# Shaping a nanobody against a DUF4440 protein

A lone arginine stands out at this site on a DUF4440 domain-containing protein from Pseudomonadota. It is the site's only positively charged residue and the only one on a strand. The rest is mostly helical surface, with alanines, leucines and valines alongside a few acidic side chains.

The target sequence: MMSDTETTVRSLYAALERGDAAAALALFDPHIKWTEAKSSPYYQGTVEGVDAVVKTVLEPIANDFDKFVIEPVQFVTESDRCAAFGLYSGPVRATGRHLEADFVHLWTVRDGRLTSFRQYTDGAAWIEAFAKR

The starting nanobody: QVQLVESGGGLVQPGGSLRLSCAASRSLSSLGVVGWYRQAPGKERESVASHLTPNLIIYADSVKGRFTISRDNAKNTVYLQMNSLKPEDTAVYYCTTLDYSDKRLSWGQGTQVTVSS

The predicted pose of the binder on its target:
């Protein structure tokens, strides 16, 4: 039987895939702590709270991509932590280049809610996709 | 709790337009997501449009370019402008909100939209 931790994380990606923003954000703890990879264009240290995540990460992604695909392919779960491994892809509006970058999302779950996020990703792919000519 | 009341549904011919309204019982400016869902008979409820910020609005692929969500915080009202309506848009439309602080989804009672010749 899949753990409650992994079920919560998979529910987030399912909601994102069907475009159900309210269902996705309802899974976040109100005080979620969010850390992008330092090589990410969206890195702002650790931000706290759903509104901060929306404004510093999700909104900038929507500005930079017409279609941004997050495809998890593997999950590794231990206790209250779940690492989701997958692939980002999408065309970057400003450059016209296609992003394709591996990711790992490390989630912590408590009481059925996502309480922390840390991203690791292929910084070289991000830098290349966003580079002006 | 936020109470939500939808209005503006009705019968319209294919190619027509309708504007749905949703009145909220408290300030929309304190709510994180406002949105619209729909449910056709025998089908699961699906997200149609979600307004998170003025620059982050998410539409279902099936309605993109035809529907526009907006909100008027002064009137505590959310709108869904539906243009170029098709028979497959026939459904009960529900207004929803998510308050990030208490994570409760609030739902209206729904308004019927029927697109038929």
């Amino acid at each position: 039987m899949m753990s409650d931790t992994e079920t919560t994380v998979r529910s987030l990606y399912a909601a994102l895939e069907r475009g159900d923003a309210a269902a996705a954000l309802a899974l976040f703890d109100p005080h979620i702590k969010w850390t992008e990879a330092k090589s990410s264009p969206y890195y702002q240290g650790t931000v706290e709270g759903v509104d901060a995540v929306v404004k510093t990460v999700l909104e900038p992604i929507a500005n930079d991509f017409d279609k941004f695909v997050i495809e998890p392919v593997q999950f590794v779960t231990e206790s209250d932590r779940c690492a989701a491994f997958g692939l980002y892809s999408g065309p970057v509006r400003a450059t016209g280049r296609h992003l394709e970058a591996d990711f790992v999302h490390l989630w912590t779950v408590r009481d059925g809610r996502l309480t922390s996020f840390r991203q690791y990703t292929d910084g070289a792919a991000w830098i290349e996709a966003f580079a002006k000519r | 709790q936020v109470q939500l009341v939808e209005s503006g549904g009705g019968l319209v011919q294919p190619g027509g337009s309708l504007r749905l309204s949703c009145a909220a019982s408290r300030s929309l400016s304190s709510l994180g997501v406002v949105g619209w869902y729909r449910q056709a008979p025998g089908k699961e409820r699906e997200s149609v449009a979600s307004h998170l910020t003025p620059n982050l609005i998410i539409y279902a692929d099936s309605v993109k370019g035809r529907f526009t969500i907006s909100r008027d915080n002064a009137k505590n009202t959310v709108y869904l402008q539906m243009n170029s309506l098709k028979p497959e848009d026939t459904a009960v439309y529900y207004c929803t909100t998510l308050d990030y602080s208490d994570k409760r989804l609030s739902w209206g009672q729904g308004t019927q939209v029927t697109v038929s010749s």

All structures and changes in binding described here come from computation, with nothing measured at the bench. Numbering runs sequentially along each chain and follows no antibody scheme. Every mutation is in the binder, and each mutant is built on and compared with the baseline, meaning the best design so far.

## CDR2 and the target's Glu59

The mutant p.Leu52Met/p.Asn55Ile leaves the nanobody a weaker binder in the prediction. In CDR2, Leu52 starts out against target Ala21, Leu25 and Val54, and methionine keeps the first two but loses Val54. Binder Asn55 hydrogen-bonds to target Glu59, whereas isoleucine, with no polar group in its side chain, can only rest against it. Binder Leu98 also loses touch with target Ala22. Poorer packing or the missing hydrogen bond could be responsible, and this pair cannot separate them. The starting design remains the baseline.

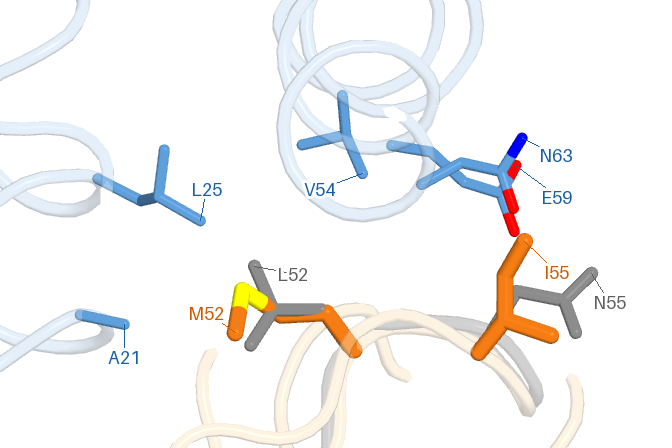
The p.Leu52Met/p.Asn55Ile sites, with old side chains in gray, new ones in orange, and target Ala21, Leu25, Val54 and Glu59 in blue. Here and below, any dashes link polar atoms that lie close in one sampled model; the text goes by what most predictions agree on, which may be fewer bonds.

Given p.Thr53Ser/p.Asn55Gln, the model would expect essentially unaltered binding. Both original CDR2 residues hydrogen-bond to target Glu59 and pack against it. Ser53 keeps the bond without the packing, Gln55 keeps the packing without the bond, and binder Leu98 again lets go of target Ala22. A hydroxyl at position 53 may be partner enough for the carboxylate. With no gain, neither mutation is kept.

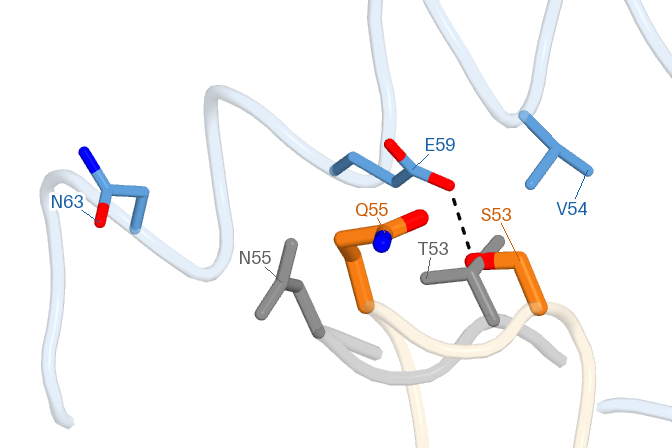
The p.Thr53Ser/p.Asn55Gln sites beside target Val54, Glu59 and Asn63.

## CDR3 and CDR2 on the helical surface

For p.Leu98Tyr on this target, the prediction is a large impairment. Leu98 in CDR3 lies across target Ala22, Leu25 and Ala26, a nonpolar patch on one face of a helix. Tyrosine reaches only Ala26. Its long, rigid ring probably cannot follow that surface as a branched aliphatic side chain does, and the baseline keeps leucine.

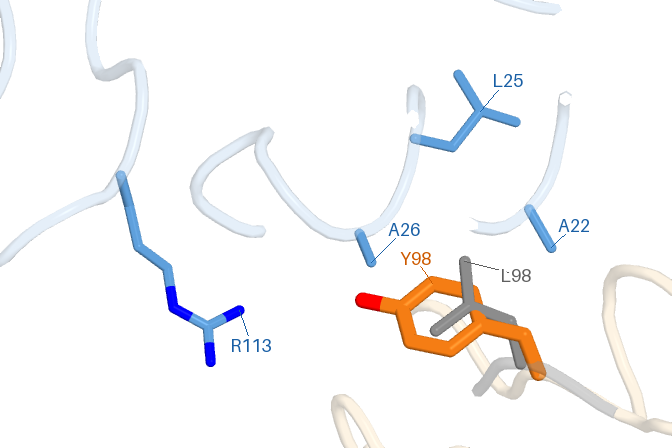
A close-up of p.Leu98Tyr with target Ala22, Leu25, Ala26 and Arg113.

The pair p.Ser50Lys/p.Leu56Ile is predicted to leave a much weaker binder. In the baseline's CDR2, Ser50 only grazes target Ala21, while Leu56 rests on target Leu58 and Glu59. The mutant cannot be placed reliably on the target, so there are no new contacts to interpret. A long, charged lysine may not fit where serine does, or isoleucine's branching near the backbone may spoil the packing. Both are dropped.

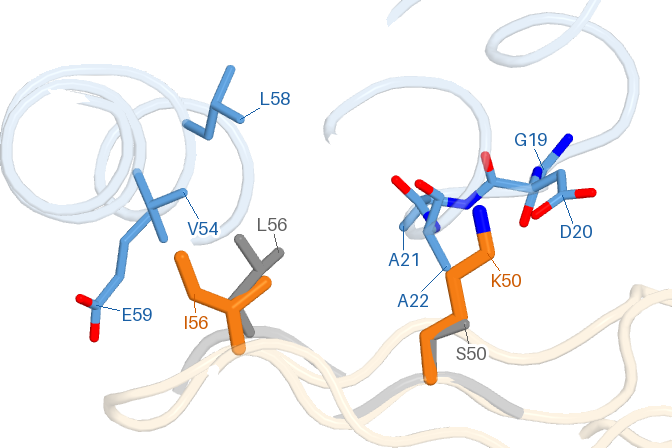
The p.Ser50Lys/p.Leu56Ile mutant laid onto the earlier design's pose, near target Asp20, Ala21, Leu58 and Glu59.

With p.Leu98Ile, the model would expect sharply diminished binding. Isoleucine still meets target Ala22 and Ala26 but misses Leu25, and a new contact between binder framework Tyr37 and target Ala22 does not compensate. Leucine and isoleucine share their size and greasy character, so the result points to shape, perhaps the ability to reach target Leu25. Leucine stays.

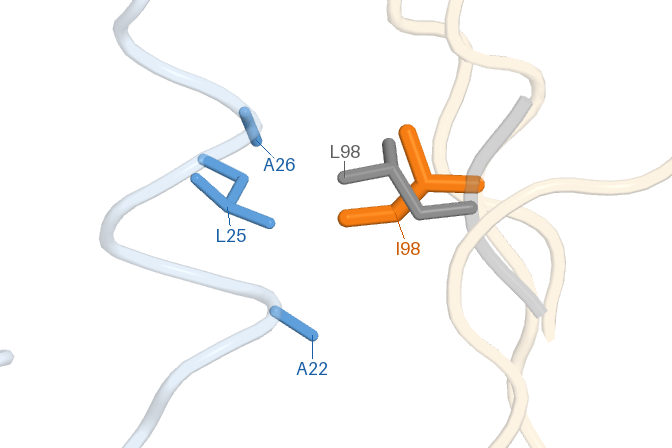
The p.Leu98Ile site facing target Ala22, Leu25 and Ala26.

Putting p.Leu56Ile/p.Leu98Phe on the target gives a severe predicted impairment. It replaces both the CDR2 leucine on target Leu58 and Glu59 and the CDR3 leucine on target Ala22, Leu25 and Ala26. No trustworthy bound arrangement emerges. The sensitivity of position 98 makes phenylalanine a suspect, but neither mutation is isolated here, and neither carries forward.

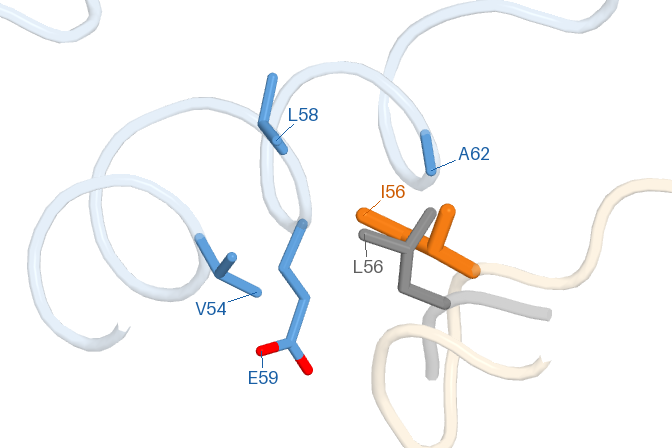
The p.Leu56Ile mutation with target Val54, Leu58, Glu59 and Ala62.

The combination p.Ser50Tyr/p.Leu98Tyr leaves a far weaker binder as modelled. Bulky rings replace a serine that skims target Ala21 and a leucine that spans the neighboring helical patch, and the resulting complex is too uncertain to read. Tyrosine at 98 is already very costly alone, so this says little about tyrosine at 50. The baseline is unchanged.

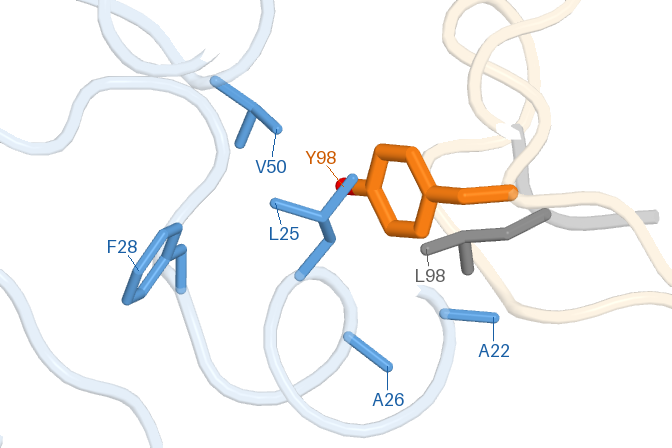
The p.Leu98Tyr mutation among target Ala22, Leu25, Ala26, Phe28 and Val50.

Given p.Tyr100Trp, the model would expect diminished binding. Tyr100 in CDR3 links two stretches of the target, touching Leu25 on one and Val50 and Asp51 on the other. Tryptophan retains only Val50. The larger ring apparently cannot settle into the same spot, so its extra surface goes unused. Tyrosine is retained.

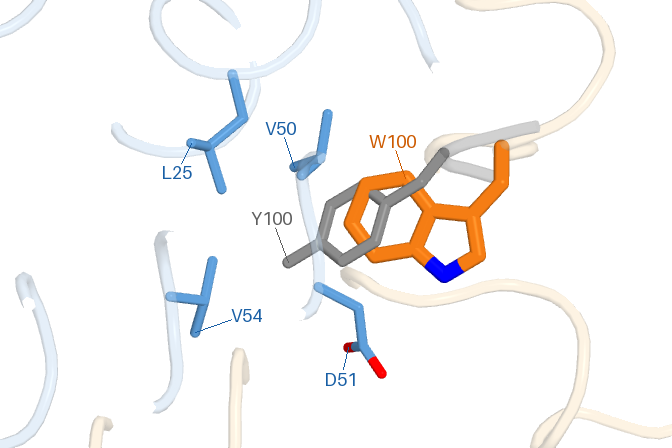
A view of p.Tyr100Trp against target Leu25, Val50, Asp51 and Val54.

## CDR1 and the target's Ala21 and Ala22

For p.Val33Leu, the computed verdict is a probable improvement. Val33 in CDR1 touches only target Ala22, while the longer leucine covers Ala21 as well. Nearby, binder Tyr37 picks up target Ala22 and binder Leu98 gives it up. Alanines project very little from a helix, so a little more aliphatic reach plausibly closes the gap to them. This mutant becomes the baseline.

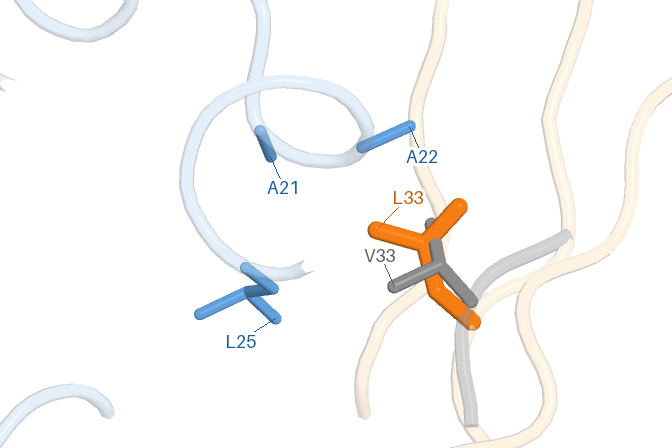
The p.Val33Leu site next to target Ala21, Ala22 and Leu25.

Adding p.Leu33Phe/p.Leu52Tyr is predicted to leave the nanobody a much weaker binder. In the new baseline, binder Leu33 covers target Ala21 and Ala22, and binder Leu52 meets target Leu25 and Val54. With both turned aromatic, the model finds no convincing way to seat the nanobody. Crowding is a reasonable guess, though either ring could cause it. Both leucines stay.

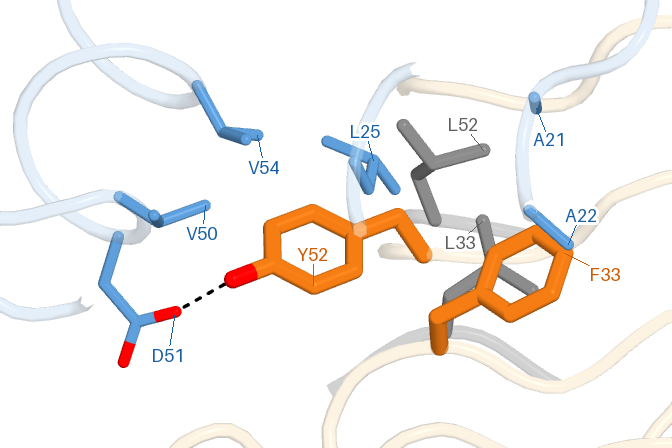
The p.Leu33Phe/p.Leu52Tyr sites with target Ala21, Ala22, Leu25 and Val54.

## Around the target's Glu59 and Leu25

On its own, p.Thr53Ser is predicted to be a wash. Serine preserves the hydrogen bond to target Glu59 but, lacking threonine's methyl group, no longer packs there. Binder Leu52 also loses target Val54, and binder Asn55 loses its hydrogen bond to Glu59. Those contacts look dispensable here, which cautions against blaming them alone for the first mutant's result. The baseline keeps threonine.

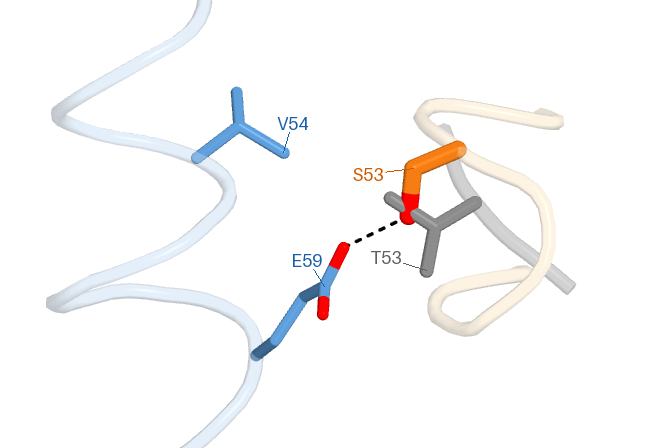
A close-up of p.Thr53Ser with target Val54 and Glu59.

Given p.Asn55Arg, the model would expect binding to stay about the same. Arginine still lies against target Glu59 and replaces asparagine's hydrogen bond with a salt bridge. That sounds attractive, but stripping water from two charges and ordering a flexible side chain may cancel the benefit. The mutation is not adopted.

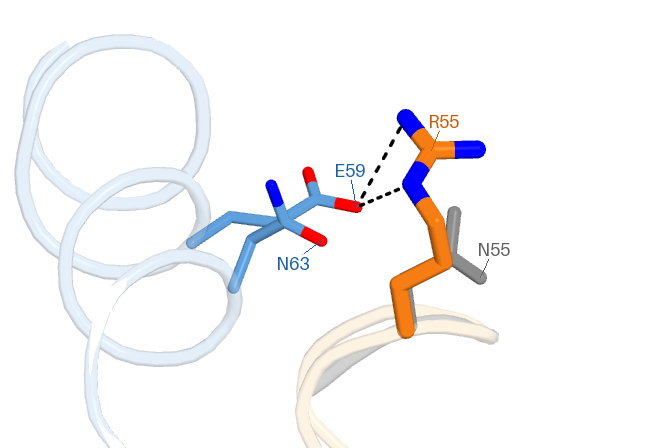
The p.Asn55Arg site beside target Glu59 and Asn63.

The truncation p.Leu98Ala leaves a far weaker predicted binder. In this baseline, binder Leu98 sits on target Leu25 and Ala26, whereas alanine makes no lasting contact with the target. Smaller, differently branched and aromatic replacements have now all fared badly, and each single mutant loses target Leu25. That supports a need for leucine's particular shape, and it stays.

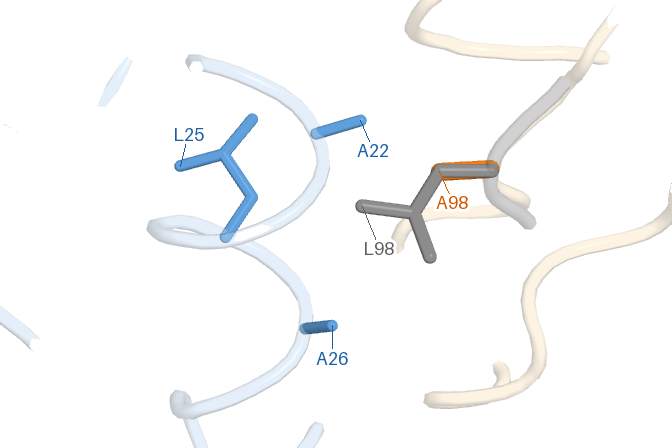
A view of p.Leu98Ala opposite target Ala22, Leu25 and Ala26.

For p.Asn55Lys, the model calls a probable wash. Lysine rests against target Glu59 without asparagine's hydrogen bond and, despite its charge, forms no salt bridge. Together with the glutamine and arginine mutants, this suggests that binder position 55 accepts several polar side chains without depending on a specific bond. Asparagine remains.

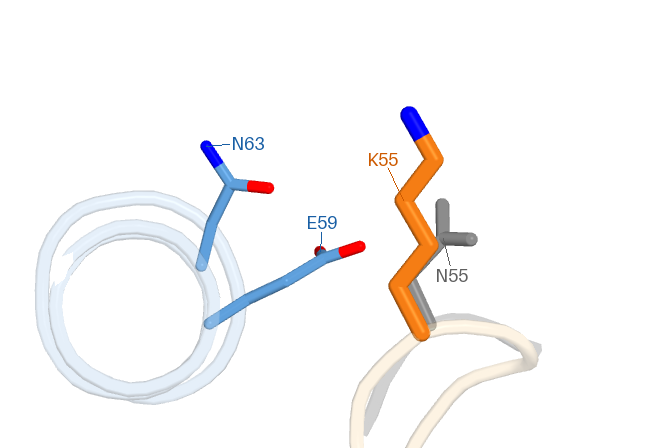
The p.Asn55Lys site with target Glu59 and Asn63.

## The CDR2 and CDR3 edges

The pair p.Leu56Val/p.Ser101Tyr is computed to leave a much weaker binder. The shorter Val56 keeps target Glu59 but trades Leu58 for Ala62. Its CDR2 neighbors change too: Leu52 exchanges target Leu25 for Leu58, and Asn55 loses both its bond and its packing with Glu59. In CDR3, position 101 merely brushes target Pro30 as either serine or tyrosine. The contacts suggest disturbed CDR2 packing, although the tyrosine may contribute indirectly. Neither mutation is kept.

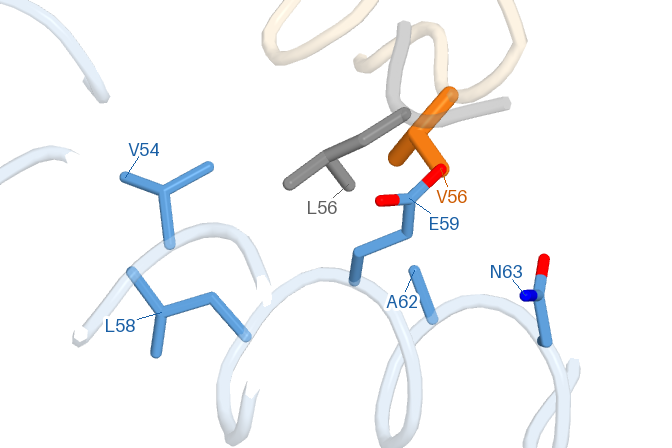
The p.Leu56Val mutation near target Val54, Leu58, Glu59 and Ala62.

With p.Thr53Ser/p.Leu56Val, the model would expect diminished binding. Binder Ser53 both bonds to and packs against target Glu59, though binder Asn55 loses its hydrogen bond. Val56 again touches Glu59 while falling short of target Leu58. Since the serine alone is roughly neutral, valine is the likelier cause, probably through that lost hydrophobic contact. The baseline holds.

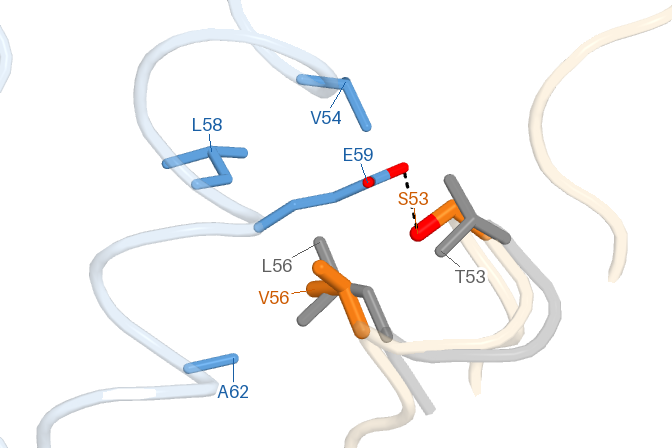
The p.Thr53Ser/p.Leu56Val sites facing target Val54, Leu58, Glu59 and Ala62.

For p.Thr53Ser/p.Lys103Gly on this target, the prediction is an improvement. Lys103 in CDR3 lies against target Arg113, bringing two positive charges together. Glycine removes that charge, and its backbone hydrogen-bonds to the arginine. Ser53 behaves as it does alone: its bond to target Glu59 survives, while its packing there, binder Asn55's bond and binder Leu52's contact with target Val54 disappear. Because serine alone makes little difference on the same baseline, glycine probably supplies the gain, through reduced repulsion, the new bond or both. Both mutations carry forward.

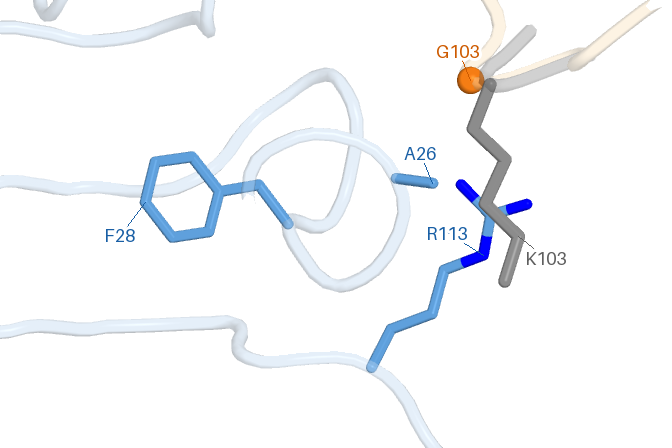
The p.Lys103Gly mutation with target Ala26, Phe28 and Arg113.

## The whole interface

The best design overall is p.Val33Leu/p.Thr53Ser/p.Lys103Gly. It is predicted to bind far better than the starting nanobody, and its interface is modelled with confidence.

Its sequence: QVQLVESGGGLVQPGGSLRLSCAASRSLSSLGLVGWYRQAPGKERESVASHLSPNLIIYADSVKGRFTISRDNAKNTVYLQMNSLKPEDTAVYYCTTLDYSDGRLSWGQGTQVTVSS

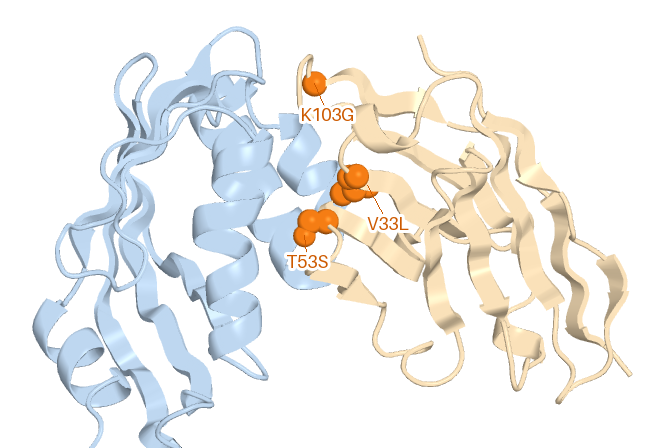
The final complex, with the target pale blue, the binder pale orange and the side chains that differ from the start as orange spheres.

The predictions favor a binder that covers this target's helices with leucines: Leu33 on target Ala21 and Ala22, Leu52 on Ala21 and Leu25, Leu56 on Leu58 and Glu59, and Leu98 on Leu25 and Ala26. The evidence is cleanest at 33 and 98, since 52 and 56 change only alongside other positions. Binder Tyr100 completes the patch across target Leu25, Val50, Asp51 and Val54.

Around that patch, the favored design offers target Glu59 a small hydroxyl side chain at 53, where serine and threonine do about equally well, and a polar residue at 55, where positive charge brings no predicted gain. Opposite target Arg113, glycine at 103 is preferred to lysine. Framework Tyr37 and Ser47 meet target Asp20, the tyrosine through a hydrogen bond, though neither is tested by mutation.

The predictions argue against replacing binder Leu98, shortening Leu56, enlarging Tyr100 to tryptophan, putting aromatic rings at both 33 and 52, or leaving a positive charge beside the target's Arg113. Large residues at binder position 50 also deserve caution, although they appear only in pairs.